# Side-chain swaps in a minibinder against an ester cyclase

Target, an ester cyclase from a Verrucomicrobiota bacterium: MNALEVSQRQIDAWNRHDADAVVAGYAEDAIYHTPRFDHPIKGQALADFIKSVLKSFPDLRFEVISRGDIGGGLIATELVLNATHTGPFIDGAPPTSRIVSYPLASFAQIEGDKIHSEHVYLDRQTVAEQLGLTPKKT

Starting binder: MKKGRKPTEEEMKKLFDEVKEEVKEMGLDRQQARIFVKALAFVQYGYPDVSYDAELVDKFLDE

Predicted structure:
């Protein structure tokens, strides 16, 4: 399975809402960067984050806009996430019933059949505005 | 999702400045850096345009 196929397998797992399959796509020591946290996460924290996303957005669907191996198994992916906020946030805040639709990008270092490092980029202000949450500028 | 516009040169410079340390830390070569900056423009503005990725990014990388 080449790195592009591993990348698609990961997206397919998200789109099936199979948290265990998404988690299994990461190497045991994989490091995950997301704007949601001010530090990278791994291990159980990464697994908990994945489960929380699917709890908050049980109908989420990623659409792949572009994908490419940009060298040595570093997969760059441009995505659009579509979802409805029907479950609680990780902090317990109630669902807003709002629809979100926003672009994001992923840079995943794939070795063999596992992701060893991933950087995700999204505009936190856009997401917050779509959810009707506190507007914030950095 | 529909922001639907091409970022200005000033907006592209701002994006590059915000992430240039990450480009260096990741060890991206020039072509990878172009793709990275293009992807961030896609994230911020929703419609990446190939026309802003080559010459403009090259100028910023040379600074």
């Amino acid at each position: 399975m080449n790195a592009l196929e591993v990348s698609q397998r990961q997206i397919d797992a998200w789109n099936r809402h199979d948290a265990d399959a998404v988690v299994a796509g990461y190497a045991e020591d994989a490091i995950y960067h997301t704007p949601r946290f001010d530090h990278p996460i791994k291990g159980q924290a990464l697994a908990d984050f994945i489960k929380s996303v699917l709890k908050s957005f049980p109908d989420l669907r990623f659409e792949v806009i572009s994908r490419g191996d940009i060298g040595g198994g570093l997969i760059a992916t441009e995505l659009v996430l579509n979802a409805t906020h029907t479950g609680p946030f990780i902090d317990g805040a109630p669902p807003t019933s709002r629809i979100v639709s926003y672009p994001l990008a992923s840079f995943a270092q794939i070795e063999g059949d596992k992701i060893h490092s991933e950087h995700v980029y999204l505009d936190r202000q856009t997401v917050a505005e779509q959810l009707g949450l506190t507007p914030k500028k950095t | 999702m529909k922001k639907g516009r091409k970022p200005t040169e000033e907006e592209m410079k701002k994006l590059f400045d915000e992430v240039k340390e990450e480009v260096k830390e990741m060890g991206l070569d020039r072509q990878q850096a172009r793709i990275f900056v293009k992807a961030l423009a896609f994230v911020q503005y929703g419609y990446p345009d190939v026309s802003y990725d080559a010459e403009l990014v090259d100028k910023f990388l040379d600074e």

The site lies mostly on the target's strands, and the binder meets it chiefly through helix 2. Binder Q32 and I35 sit against target I70, while F36, A39 and L40 cover F107 and Y121. F42 contacts I65, E78, L79 and P103, and V43 contacts L104, A105, Y121 and L122. Polar links join binder E22, K38 and Q44 to target Y121, E78 and D123, respectively. Throughout, residues numbered up to 63 are the binder's and higher ones are the target's.

All structures and outcomes here are a model's estimates of how the chains bind, with nothing measured. Each mutant is built on and compared with the incumbent, the best design so far.

## L28P/P48T

What happens when one loop gains a proline and another loses one?

Prediction: The mutant is a poorer binder. L28 only grazes target L74, as P48 does E78, yet the model cannot place the mutant reliably. Proline restricts the backbone, so altered loop shapes may be responsible.

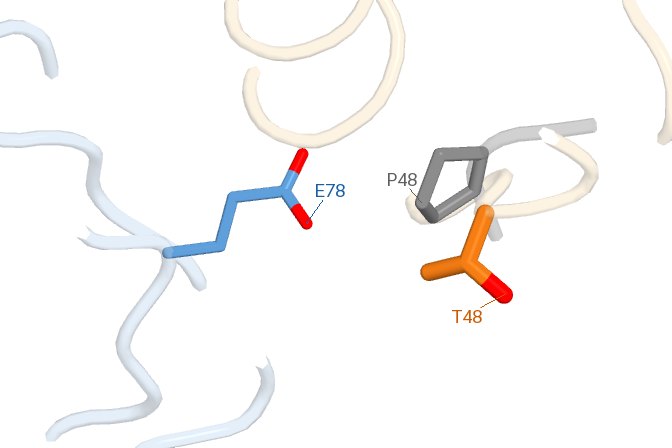
P48T beside target E78, with the old side chain gray, the new one orange and target residues blue. In every panel, a dashed line is a polar contact in that particular model; the text follows the consensus of the predictions, so the two can differ.

## F36S/V43E

How does helix 2 fare with serine and glutamate replacing two hydrophobic residues?

Prediction: Computed binding goes down sharply. F36 lies against F107 and Y121, V43 against the patch around L104, and the mutant has no dependable binding mode. Burying polar groups on these largely nonpolar surfaces is probably costly.

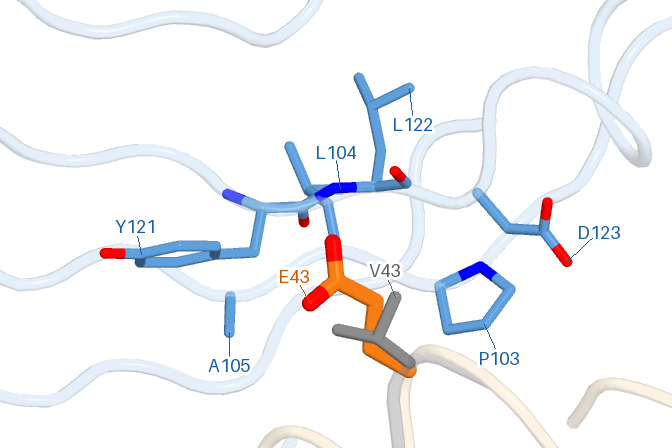
V43E laid onto the earlier design's pose, with target P103, L104, A105, Y121, L122 and D123.

## V23I/Y52F

What comes of adding a carbon in helix 1 and removing a hydroxyl from a loop?

Prediction: The pair improves binding in the model. Neither position touches the target steadily, before or after, so their contacts offer no explanation. Both swaps enter the incumbent.

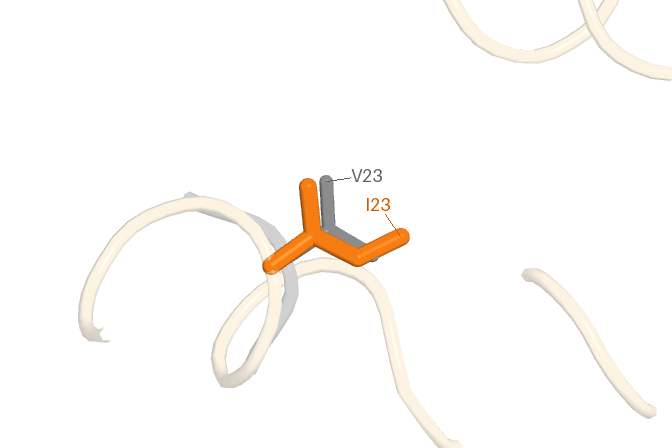
V23I, with no target residue close enough to draw.

## F36V

What if a small branched side chain replaces this ring in helix 2?

Prediction: Computed binding stays about level. V36 keeps the contact with F107 but no longer reaches Y121. Binder V19 now meets Y121 and M26 meets L74, perhaps compensating, while M1 leaves S101. The ring appears dispensable here, but the incumbent keeps F36.

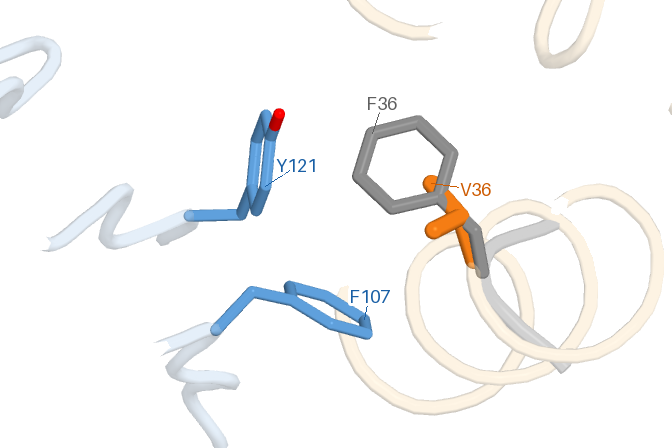
F36V with target F107 and Y121.

## Q32I/K38Q

How does the design respond when helix 2 trades an amide for a hydrocarbon and a positive charge for an amide?

Prediction: The mutant is far less likely to bind, by the model, and its placement becomes uncertain. Isoleucine cannot make Q32's hydrogen bond to the I70 backbone, and glutamine cannot make K38's salt bridge with E78. This pairing does not separate the two losses.

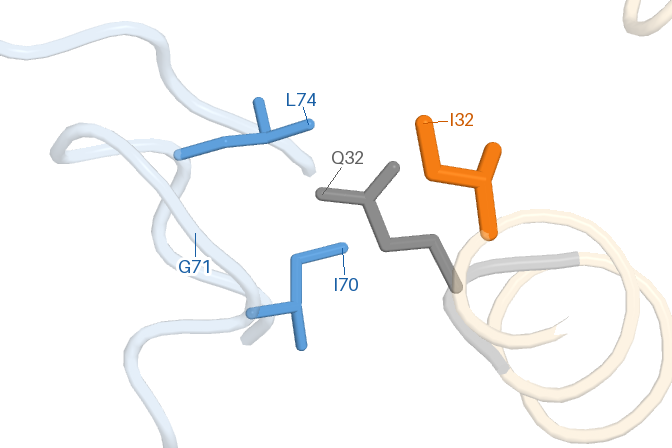
Q32I with target I70, G71 and L74.

## E22F

What does an aromatic ring do in place of this helix 1 glutamate?

Prediction: The swap is expected to give a weaker binder. E22 rests against Y121 and hydrogen-bonds to it, whereas F22 lies against H119 instead. M1 also leaves S101. The new ring contact apparently does not repay the lost polar one.

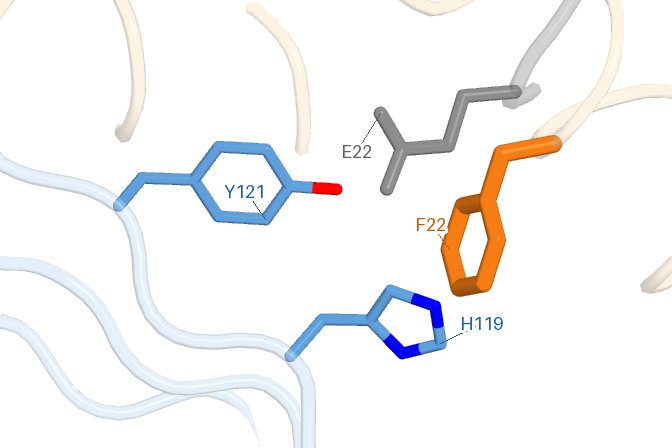
E22F with target H119 and Y121.

## K38Y/V43I

What follows from a tyrosine and a slightly larger branched residue in helix 2?

Prediction: Computed binding drops steeply, and no reliable pose emerges. Tyrosine removes the charge that pairs with E78, while isoleucine adds bulk where V43 meets L104, A105, Y121 and L122. A tight fit at 43 is plausible, though Y38 could equally be the cause.

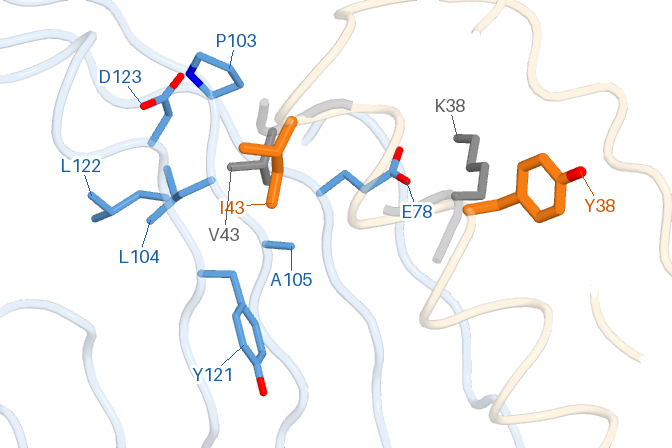
V43I and K38Y with target residues including E78, L104, A105 and Y121.

## K13R/L40M

How do conservative swaps in helices 1 and 2 compare with the incumbent?

Prediction: The mutant is a better predicted binder. Position 13 stays without a lasting target contact, and M40 sits against Y121 just as L40 does. Flexible methionine may fit the ring more comfortably, but neither swap is tested alone. Both are carried forward.

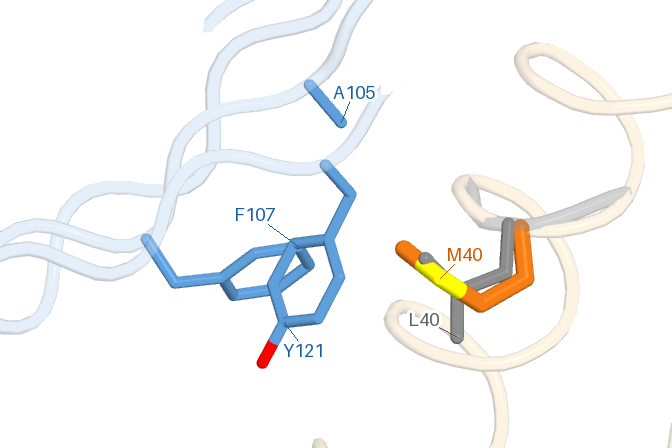
L40M with target A105, F107 and Y121.

## V43F/E55K

What results from a ring in helix 2 and a charge reversal in helix 3?

Prediction: The pair is predicted to impair binding severely, leaving no trustworthy pose. E55 has no regular target contact, so suspicion falls on F43, which may be too large for valine's place by L104 and A105. An indirect effect of K55 remains possible.

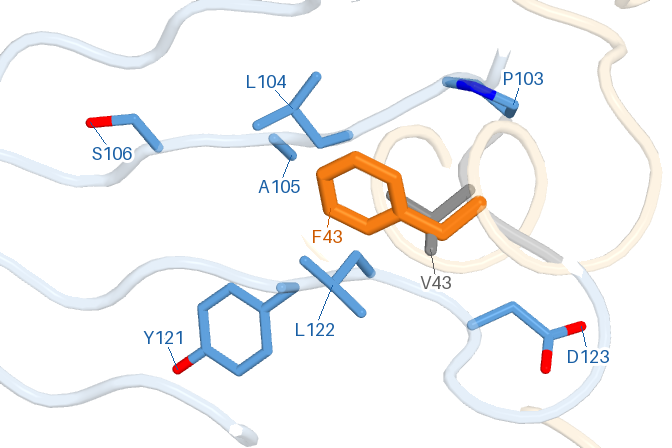
V43F laid onto the earlier design's pose, with target residues including L104, A105, Y121 and L122.

## K2Y/A39E

What happens with tyrosine near the N-terminus and glutamate in helix 2?

Prediction: Computed binding falls a long way. Y2 gains a contact with P103 that K2 lacks, and M40 reaches F107, though M1 leaves Y102. E39 retains alanine's contact with F107 but also presses against target E78. Repulsion between the carboxylates probably outweighs the added packing.

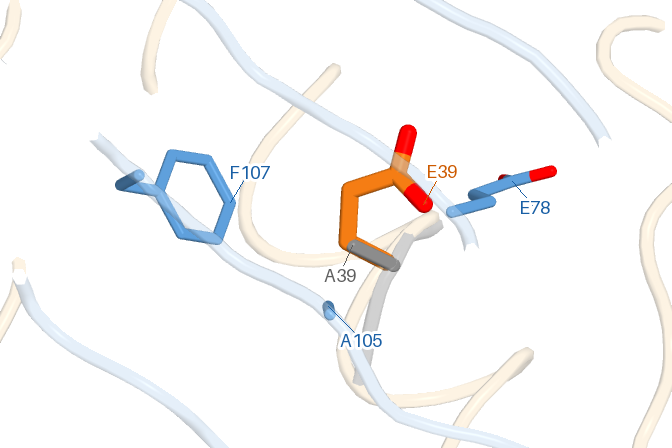
A39E with target E78, A105 and F107.

## F36Y/M40D

How does helix 2 respond to an added hydroxyl and a short acidic side chain?

Prediction: The mutant is a much poorer predicted binder, with no convincing placement. F36 and M40 both cover Y121, and F36 also covers F107. Shielding aspartate from water on this aromatic surface should be expensive, although tyrosine's hydroxyl may contribute too.

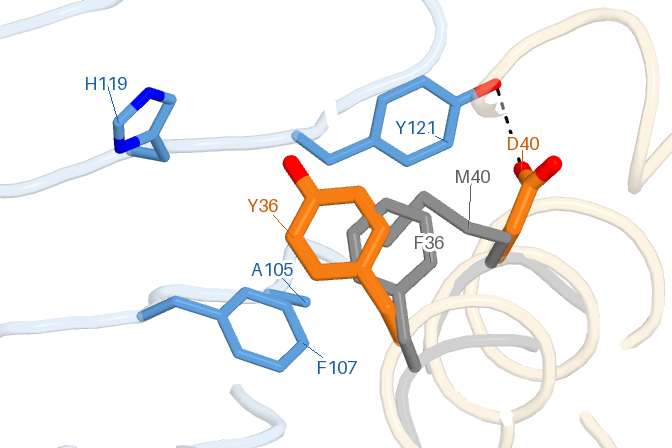
F36Y and M40D with target A105, F107, H119 and Y121.

## F36A/A39V

What if one helix 2 residue shrinks while another, a turn away, grows?

Prediction: The model finds this mutant less likely to bind. A36 keeps F107 but loses Y121, and V39 touches E78 as well as F107. Binder V19, M26 and Q32 gain contacts with Y121, H119 and G71, respectively, but E22 loses its hydrogen bond to Y121 and M1 leaves S101 and Y102. The extra bulk at 39 may be shifting the binder.

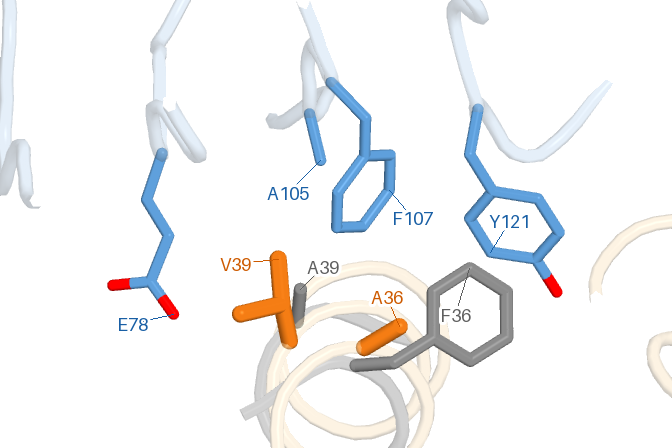
A39V and F36A with target E78, A105, F107 and Y121.

## A39T/M40L

What comes of placing threonine in helix 2 and restoring the leucine next to it?

Prediction: The mutant is expected to be a far weaker binder. L40 still meets Y121, T39 adds E78 to its F107 contact, and M1 leaves Y102. Like glutamate and valine, threonine reaches E78 in a mutant that fares worse, suggesting little room at 39. Undoing L40M may share the blame.

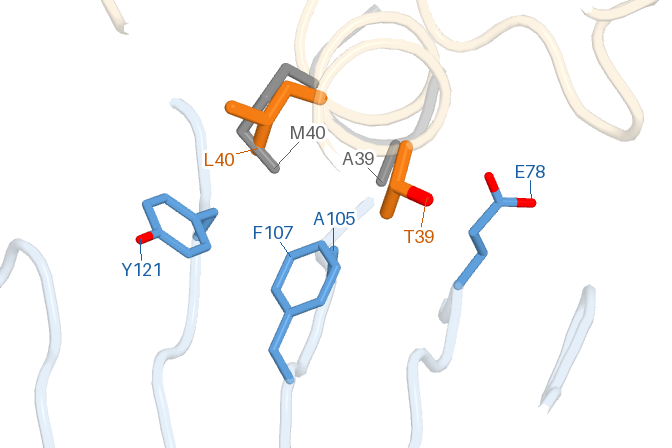
A39T and M40L with target E78, A105, F107 and Y121.

## M26L/Q32E

How do leucine in helix 1 and an amide-to-acid swap in helix 2 fare?

Prediction: Computed binding goes down. Position 26 only brushes Y121 with either side chain. E32, however, loses glutamine's hydrogen bond to the I70 backbone and nearly all its packing there. A carboxylate cannot donate a hydrogen bond as an amide can, which may explain the decline.

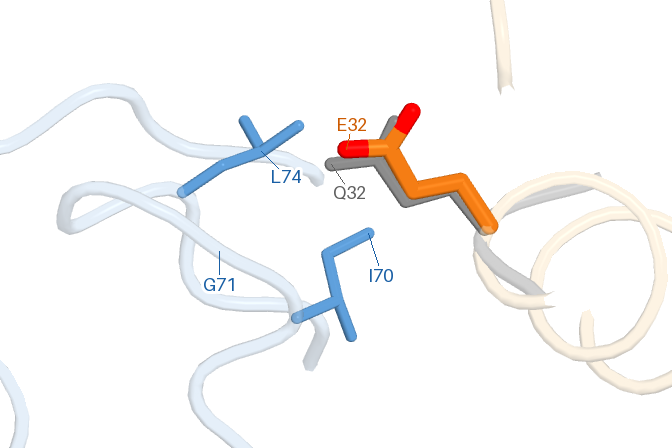
Q32E with target I70, G71 and L74.

## D49Y

What does tyrosine do in place of this loop aspartate?

Prediction: The swap gives a better predicted binder and joins the incumbent. D49 makes no sustained target contact, whereas Y49 lies against E78 and hydrogen-bonds to it through the backbone. Neighbouring P48 now meets I65. Closer loop packing, and perhaps the removal of a negative charge near E78, may account for the gain. K38's salt bridge with E78 disappears, so it is evidently not essential here.

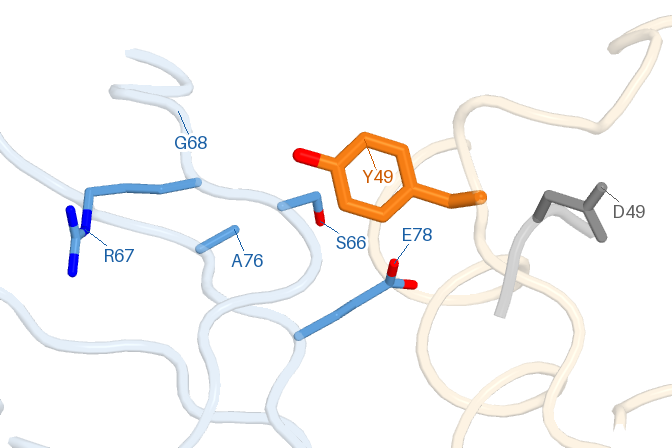
D49Y with the old binder laid onto the new pose, showing target S66, R67, G68, A76 and E78.

## Q32N/V50A

What follows from shortening both a helix 2 amide and a loop side chain?

Prediction: By the model, binding becomes much less likely. N32 preserves both the hydrogen bond and the packing at I70. A50 gives up valine's faint contact with S66, and P48 leaves I65. The loop may have loosened, but these modest changes do not clearly explain so large a drop.

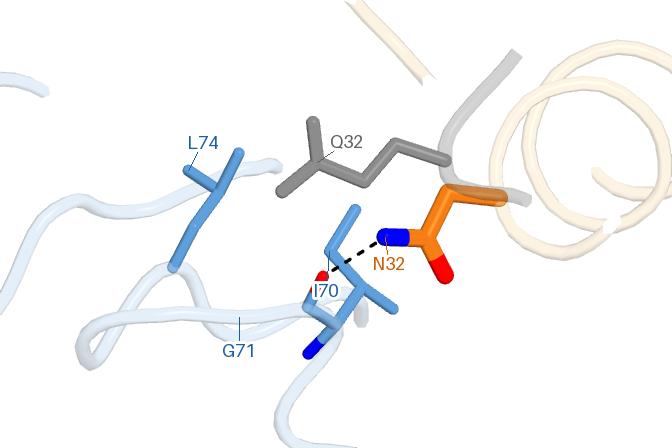
Q32N with target I70, G71 and L74.

## F42I/Y49N

What happens when helix 2 and the following loop each give up a ring?

Prediction: Computed binding plunges, and the model settles on no clear pose. F42 spans I65, E78, L79 and P103, while Y49 covers E78. Isoleucine and asparagine probably leave too much of this surface uncovered, though their separate effects are unknown.

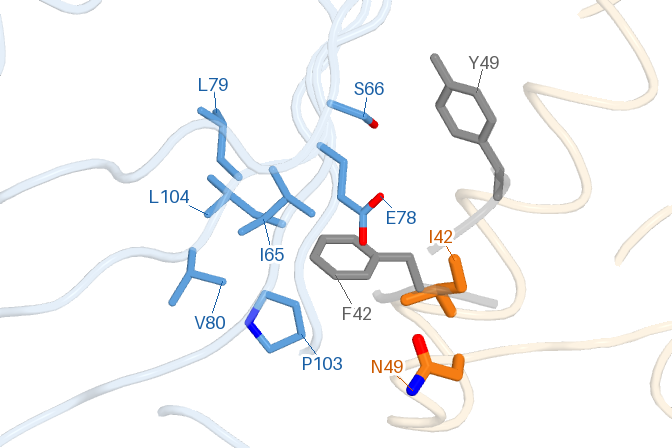
F42I and Y49N with target residues including I65, E78, L79 and P103.

## F36R/F42V

How do arginine and valine serve in place of helix 2's phenylalanines?

Prediction: The mutant is expected to bind far more weakly, and its position on the target is unresolved. Arginine brings a charge to the spot F36 fills against F107 and Y121. Valine is probably too short to span I65 to P103 as F42 does. Either could account for the loss.

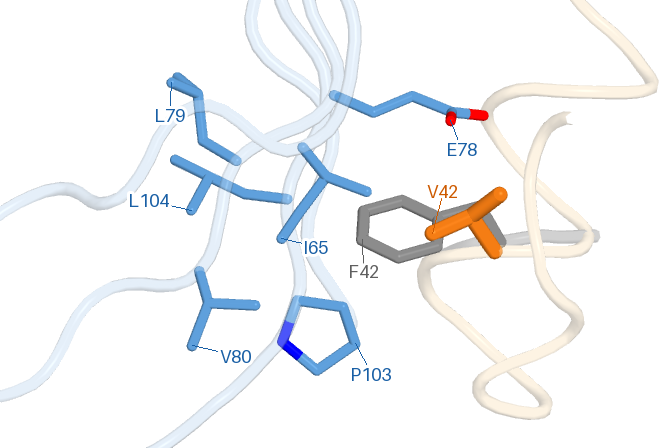
F42V laid onto the earlier design's pose, with target I65, E78, L79, V80, P103 and L104.

## The final design

The best design overall carries K13R, V23I, L40M, D49Y and Y52F: MKKGRKPTEEEMRKLFDEVKEEIKEMGLDRQQARIFVKAMAFVQYGYPYVSFDAELVDKFLDE

It is a far better predicted binder than the start, with a confidently modelled interface.

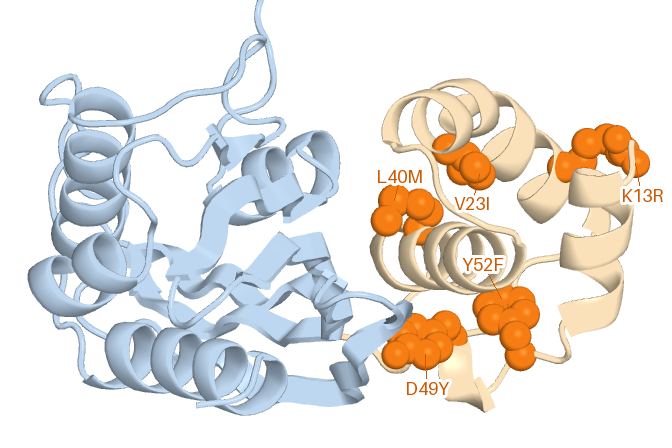
The whole final complex, with the target pale blue, the binder pale orange and side chains that differ from the start as orange spheres.

## What this target wants

The predictions favor a mostly hydrophobic helix 2 face laid across the target's strands. That means phenylalanine at 42 against I65 and P103, valine at 43 by L104 and A105, and a small alanine at 39 against F107. Methionine suits position 40 on Y121, and phenylalanine and valine serve about equally at 36.

Around this core, the model prefers E22 hydrogen-bonded to Y121, Q32 hydrogen-bonded to the I70 backbone, and tyrosine at 49 against E78. I35 adds packing on I70, and M1 lies along V80 and S101 to P103, though neither is tested by a swap.

The predictions argue against charged or polar residues at 36, 40 and 43, extra bulk at 39 or 43, a smaller side chain at 42, and an acid next to target E78. These cautions come from paired swaps, so they are inferences about each position. The single swaps give the firmest guidance: keep E22, treat the ring at 36 as optional, and choose tyrosine over aspartate at 49.